User: The target is Mobile element protein: MNKTWEKVFEYASSPLEGTMSRKLREGVSIQINEGKIYKKAVLFLGEEFVRITEEEEGQKINTYYDWTSIGSIRTYSKTK

The starting nanobody, numbered sequentially along its chain, is: EVQLVESGGGLVQAGGSLRLSCVASGITLSKYSNAWYRQPPGNERDWVATIFPTGTKYADSVKGRFTVSRDNAKNTLYLQMNSLEPEDTATYYCWDELYDIWGQGTLVTVSS

The predicted pose of the binder on its target:
């Protein structure tokens, strides 16, 4: 687990009760490795990977990132 | 080949007890969090209880009546349900957070 990336994900999200997962905070988006911009997602920060869970058009989508495959994280936040 | 299989549901009178089991194959339950959810007839799936590596947590509606536990040797998650009430009637589902995997459910019916 990359402690720097872990802190970035934690700052961008808040805990979900009854889980080890976190939901992206309202008005926050994240972009990993200049890929897809995630707006409404649930994050699971595991020992070996982070999982991003999203729901689009009735479909649940799980995307897994090995910690070592993350080269950059860009966060987008509303300034107000 | 990765699956969670619930069992132990059935018909029980109010005030009674049941123990549900969830047997995992293809994954190891003891490393991460596992949870029980339930879906009452005609309603959304509700969180019931979670076992973490470091402890347990319960929905307010089941605190003191339900106990979640895990047997590492059998790779099995349990839910002990005591003092059952008709509103506990639901299909109960086992969940593994690491892989986001659900079982097929086991029906619990509590009659008055």
């Amino acid at each position: 687990m990359n402690k720097t990336w872990e802190k970035v994900f934690e700052y961008a999200s808040s805990p979900l009760e009854g889980t080890m997962s976190r939901k992206l905070r309202e008005g926050v988006s994240i972009q990993i490795n200049e890929g897809k911009i995630y707006k409404k997602a649930v994050l699971f920060l595991g020992e070996e990977f982070v999982r991003i869970t999203e729901e689009e058009e009735g479909q649940k989508i799980n995307t897994y990132y090995d910690w070592t495959s993350i080269g950059s994280i860009r966060t987008y936040s509303k300034t107000k | 080949e990765v699956q969670l299989v619930e069992s132990g549901g059935g018909l029980v009178q109010a005030g009674g007890s049941l123990r549900l089991s969830c047997v995992a194959s293809g994954i190891t339950l003891s490393k991460y969090s596992n949870a029980w959810y339930r879906q009452p007839p005609g309603n959304e799936r509700d969180w019931v209880a979670t076992i973490f590596p470091t402890g347990t947590k319960y929905a307010d509606s089941v605190k003191g009546r339900f106990t979640v536990s895990r047997d590492n040797a059998k790779n099995t998650l349990y839910l002990q349900m005591n003092s059952l009430e008709p509103e506990d009637t639901a299909t109960y589902y086992c969940w593994d957070e690491l892989y986001d995997i659900w079982g097929q459910g086991t029906l619990v019916t509590v009659s008055s």

Advisor: All structures and binding outcomes here are predictions, with no experimental measurements behind them.

User: The binder's Ser33, in CDR1, rests against target Met20. Would swapping the starting design, our first reference, for the S33K variant improve our hit?

Advisor: No, it's a large predicted setback. No reliable bound arrangement emerges, probably because lysine is too long for the space beside Met20.

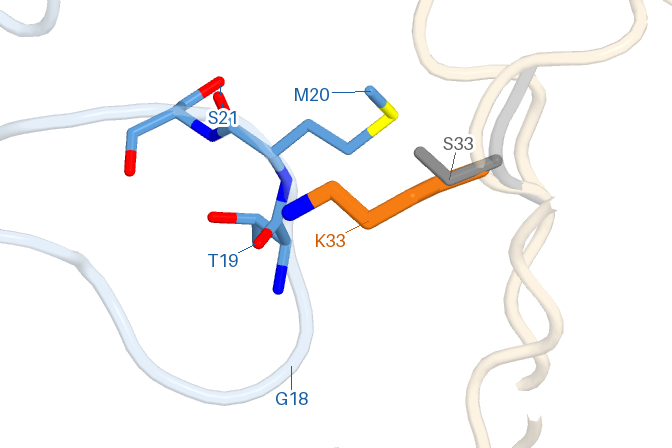
S33K is overlaid on the earlier design's pose, with the old side chain gray, the new one orange and target Gly18, Thr19, Met20 and Ser21 blue. In every panel, a dashed line is a polar contact in that particular model; the text counts only contacts that most of the models share.

User: The binder's Phe52, in CDR2, covers target loop residues Gly18, Thr19 and Met20. Rate F52L as a modification.

Advisor: Harmful to binding, most likely. Leucine reaches only Met20, and the binder's Trp47 and Lys57 lose their contacts with target Glu17, including a salt bridge. The broad ring may help seat the whole loop.

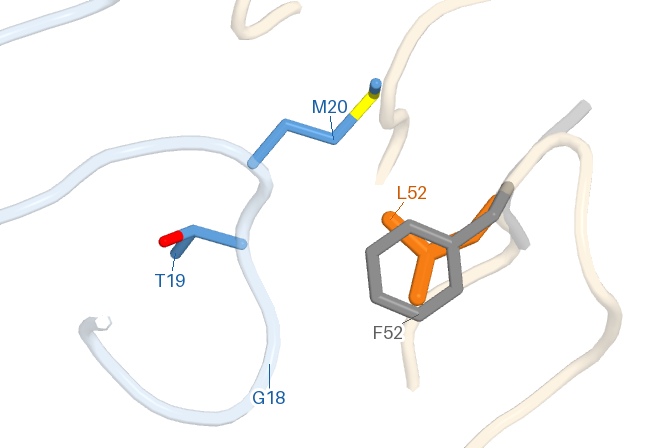
F52L is shown with target Gly18, Thr19 and Met20.

User: Back at the binder's Ser33, beside target Met20, would S33D hurt how it sticks?

Advisor: No, likely no real effect. Aspartate keeps that contact and hydrogen-bonds to the Met20 backbone. Binder Glu97 gains a salt bridge to target Arg51, while binder Lys57 loses its packing against target Glu17. The cost of partly burying a charge may cancel the gains.

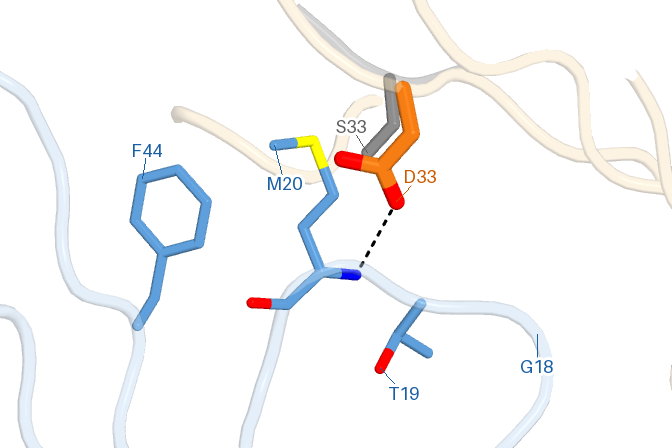
S33D is shown with target Gly18, Thr19, Met20 and Phe44.

User: The binder's Glu97, in CDR3, lies against target Thr19, Met20 and Phe44. It hydrogen-bonds to the Met20 and Ser21 backbone and the Ser21 side chain, and its own backbone bonds to target Arg51. Should E97D go into affinity maturation?

Advisor: No; it is predicted to undermine binding severely, leaving no convincing complex. Aspartate keeps the charge but is one carbon shorter, so it probably cannot reach the loop's hydrogen-bond donors.

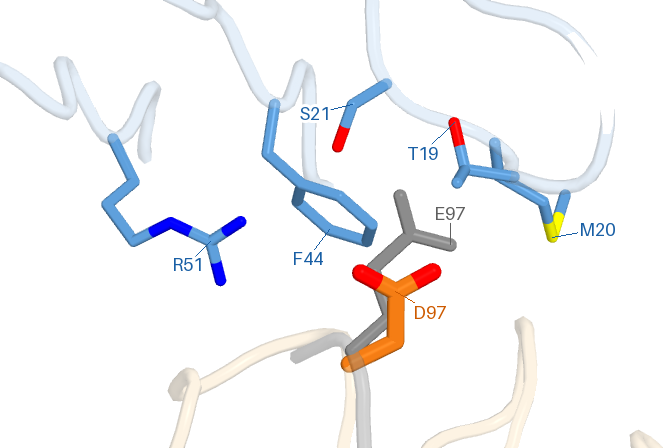
E97D is shown with target Thr19, Met20, Ser21, Phe44 and Arg51.

User: The binder's Asn34, in CDR1, has no consistent target contact. Would the N34A variant improve on the reference?

Advisor: No, it's predicted to be a lateral change. Alanine has no steady partner either. Elsewhere, binder Tyr99 meets target Phe49, while binder Trp47 and Lys57 lose packing against target Glu17, shifts that may balance out.

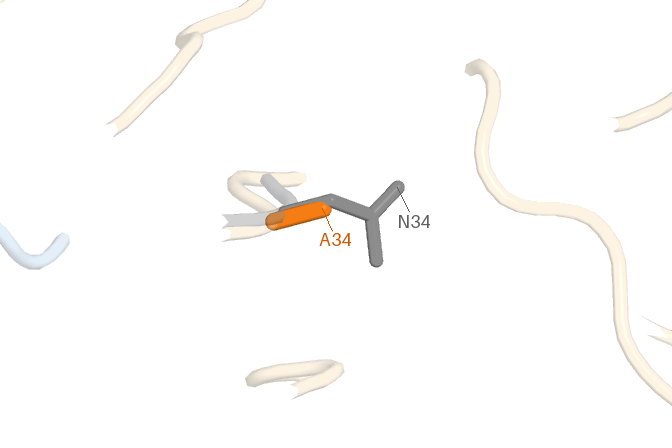
N34A is shown with no target residue near enough to draw.

User: Rate F52T, which replaces the binder's ring over target Gly18, Thr19 and Met20.

Advisor: Very harmful, most likely. The variant cannot be placed on the target with confidence. Threonine is smaller and more polar than leucine and fares worse, suggesting a need for broad hydrophobic cover.

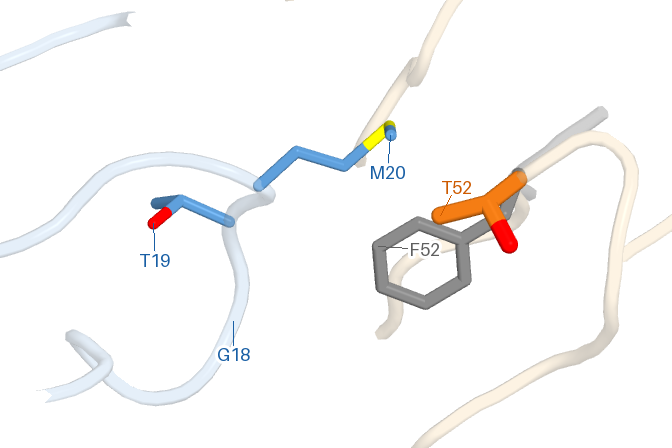
F52T is shown with target Gly18, Thr19 and Met20.

User: Would S33A, removing the binder's hydroxyl next to target Met20, hurt binding?

Advisor: No, it's actually predicted to help, and this variant becomes the reference. Alanine touches Met20 just as serine does, so the contacts alone don't explain the gain. A small nonpolar group may simply suit methionine better.

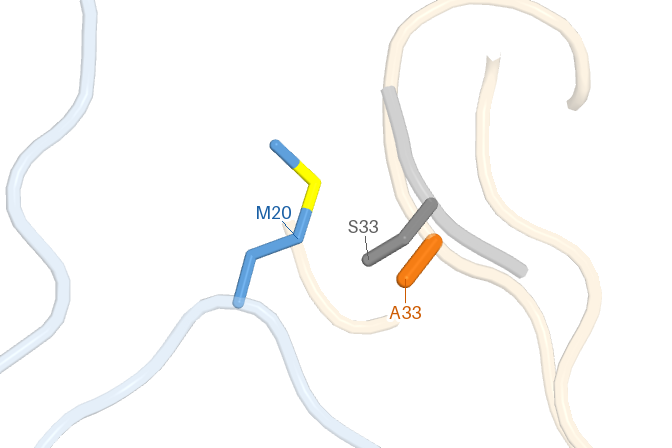
S33A is shown with target Met20.

User: The binder's Asp100, in CDR3, forms a salt bridge with target Lys60 and a hydrogen bond with target Asn62. Is D100R likely to hurt the interaction?

Advisor: Yes, it likely hurts badly. No dependable binding mode remains. Arginine presumably replaces attraction to Lys60 with repulsion, while adding bulk.

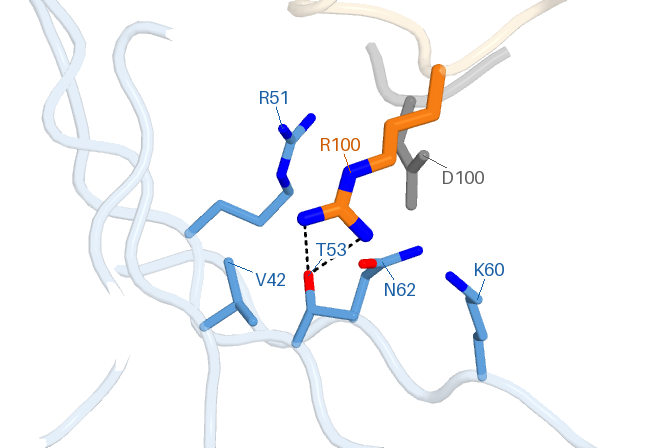
D100R is shown with target Val42, Arg51, Thr53, Lys60 and Asn62.

User: The binder's Tyr99, in CDR3, only grazes target Arg51 and Tyr64. Should Y99W go into affinity maturation?

Advisor: Optional; predicted binding seems unaffected, so the reference keeps tyrosine. Tryptophan reaches target Phe49, but that contact may be too peripheral to matter.

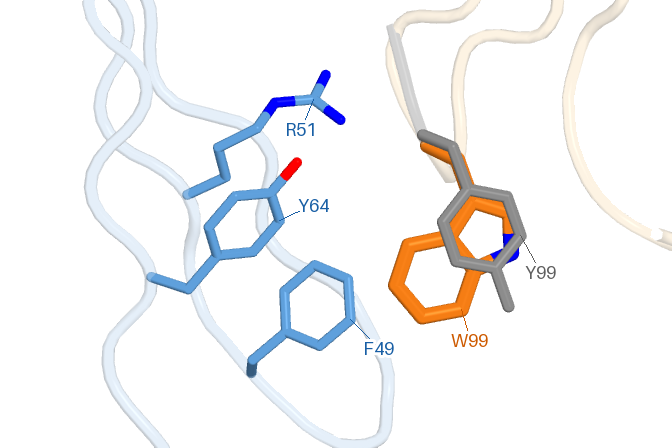
Y99W is shown with target Phe49, Arg51 and Tyr64.

User: The binder's Glu97 hydrogen-bonds to target Met20 and Ser21. Would swapping the reference for the E97L variant improve our hit?

Advisor: No, a major setback is expected, with no trustworthy fit to the target. Leucine could offer hydrophobic packing, but its side chain cannot make the hydrogen bonds that seem to anchor this loop.

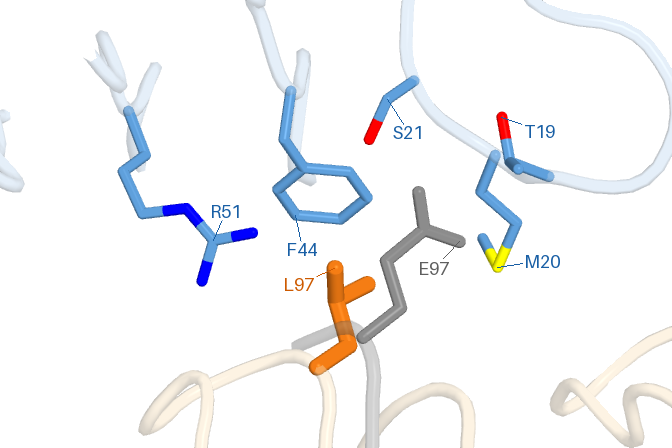
E97L is shown with target Thr19, Met20, Ser21, Phe44 and Arg51.

User: The binder's Leu98, in CDR3, nestles against target Phe44 and Phe49, and its backbone bonds to target Arg51. Rate L98I.

Advisor: Harmful, most likely. The backbone bond survives, but both aromatic contacts go. Binder Tyr99 gains a backbone bond to target Tyr64, and binder Trp47 leaves target Glu17. Isoleucine branches closer to the backbone, which probably fits these rings poorly despite its similar hydrophobicity.

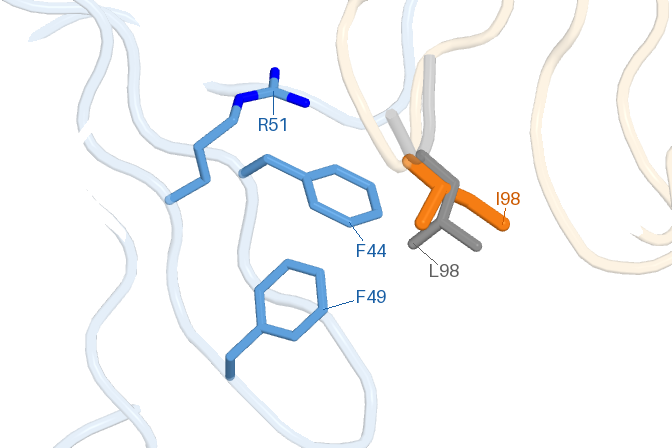
L98I is shown with target Phe44, Phe49 and Arg51.

User: The binder's Thr50, in CDR2, touches target Gly18 and hydrogen-bonds to its backbone. Would T50N hurt how it sticks?

Advisor: Yes, it's predicted to hurt greatly, and no credible complex results. Asparagine can also donate a hydrogen bond, but its longer reach may not suit such a close approach to glycine.

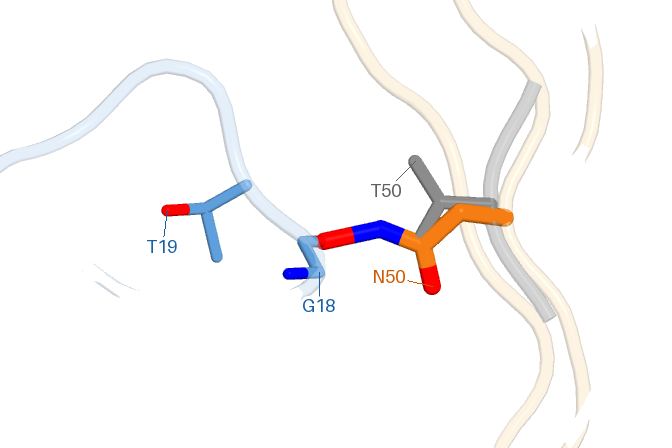
T50N is shown with target Gly18 and Thr19.

User: Is D100I, replacing the binder's partner for target Lys60 and Asn62, likely to hurt the interaction?

Advisor: Yes, it likely does. Isoleucine loses both polar links and leans on target Arg51 instead, which apparently doesn't make up for them.

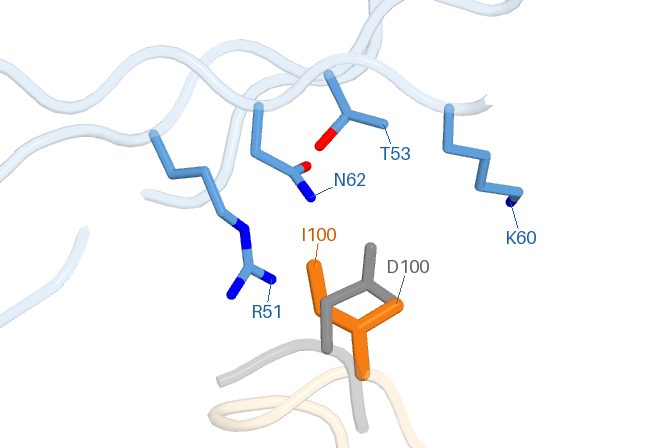
D100I is shown with target Arg51, Thr53, Lys60 and Asn62.

User: E97R reverses the binder's charge at its hydrogen bonds to target Met20 and Ser21. Should it go into affinity maturation?

Advisor: No; it sharply undermines computed binding, and the variant finds no well-defined placement. The loop's backbone NH groups probably need an acceptor, whereas arginine offers a bulky donor.

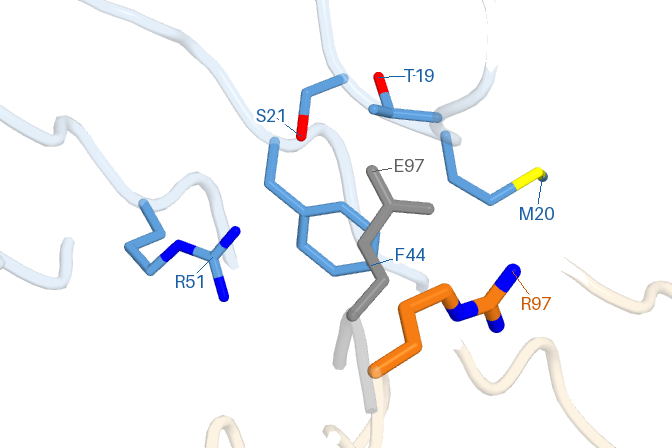
E97R is shown with target Thr19, Met20, Ser21, Phe44 and Arg51.

User: The binder's Lys31, in CDR1, has no stable target partner in the reference. Would the K31R variant improve our hit?

Advisor: No, it's modelled as a lateral change and isn't kept. Arginine forms a salt bridge with target Glu47, but such pairs may add little when exposed to water.

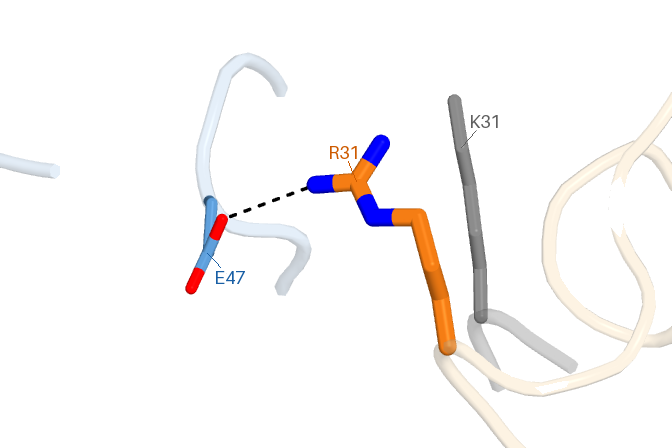
K31R is shown with target Glu47.

User: Rate T50D, at the binder threonine that bonds to the backbone of target Gly18.

Advisor: Strongly harmful, most likely. Aspartate still touches Gly18 but loses the hydrogen bond, and binder Trp47 and Lys57 stop packing against target Glu17. Together with T50N, this suggests that both threonine's hydroxyl and its compact shape matter.

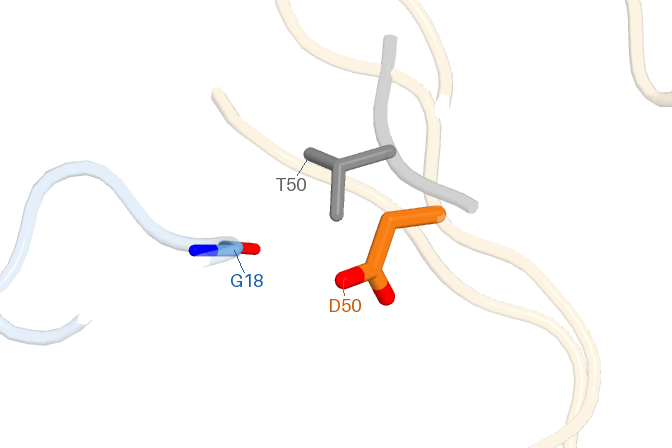
T50D is shown with target Gly18.

User: Would Y99R hurt, given that the binder's Tyr99 just brushes target Arg51 and Tyr64?

Advisor: No, it's expected to help, actually, and it joins S33A in the reference. Arginine makes only the same glancing contacts, so they leave the gain unexplained.

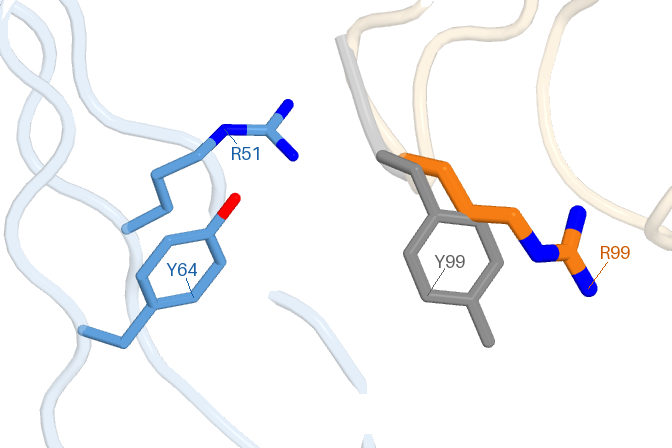
Y99R is shown with target Arg51 and Tyr64.

User: The binder's Thr54, in CDR2, makes no lasting target contact. Is T54S likely to hurt the interaction?

Advisor: No, the predicted interaction stays about the same, and threonine remains. Serine doesn't engage the target either, so the lost methyl group probably matters little.

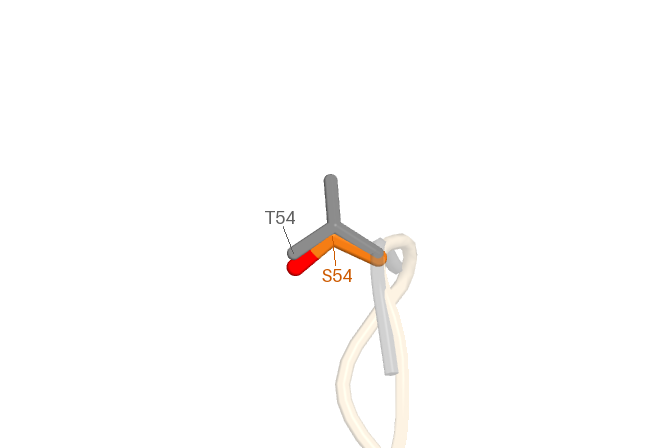
T54S is shown with no target residue near enough to draw.

User: The binder's Asp100 rests against target Lys60, pairs with its charge and hydrogen-bonds to target Asn62. Should D100N go into affinity maturation?

Advisor: No; it is predicted to weaken binding greatly. Asparagine keeps the Asn62 bond and touches target Arg51, but loses Lys60. All three replacements point to the negative charge as important, though the contacts don't explain why asparagine costs more than isoleucine.

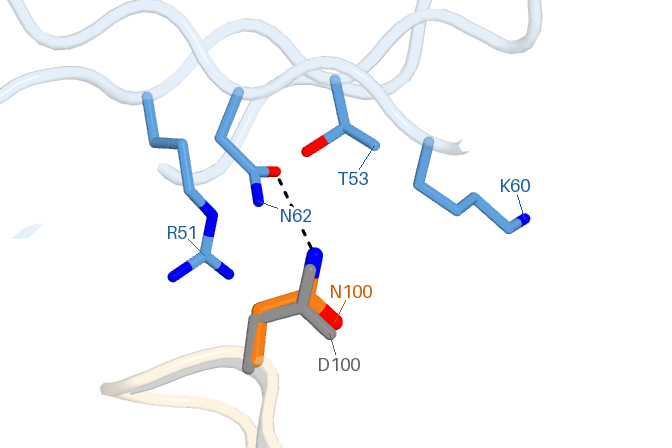
D100N is shown with target Arg51, Thr53, Lys60 and Asn62.

User: Which design comes out best overall?

Advisor: The S33A/Y99R variant, which is predicted to bind far better than the start, with moderate confidence in its modelled interface.

Its sequence is: EVQLVESGGGLVQAGGSLRLSCVASGITLSKYANAWYRQPPGNERDWVATIFPTGTKYADSVKGRFTVSRDNAKNTLYLQMNSLEPEDTATYYCWDELRDIWGQGTLVTVSS

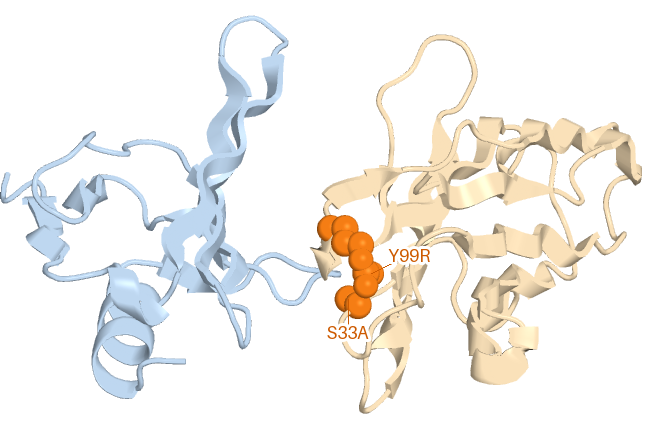
The final complex shows the target in pale blue and the binder in pale orange, with the S33A/Y99R side chains as orange spheres.

User: What does this target want from a binder?

Advisor: The predictions favor a close fit around the target loop from Glu17 to Ser21. On the binder, that means glutamate at 97 to reach the loop's hydrogen-bond donors, threonine at 50 to bond with Gly18, a broad phenylalanine ring at 52, and a small nonpolar alanine at 33 beside Met20. Binder Trp47, Lys57 and Trp95 also line this loop, but no variant tests them.

Along the target's strands, they favor binder Leu98 against Phe44 and Phe49, and negatively charged binder Asp100 facing Lys60 and Asn62. Arginine is preferred at binder position 99, for unclear reasons, while the edits tried at 31, 34 and 54 make little difference.

They argue against lysine at 33, smaller side chains at 52, replacing the threonine at 50, and removing or reversing the charge at 97 or 100. Even conservative edits such as E97D, L98I and D100N lower predicted binding, so length, branching and charge all appear to need matching.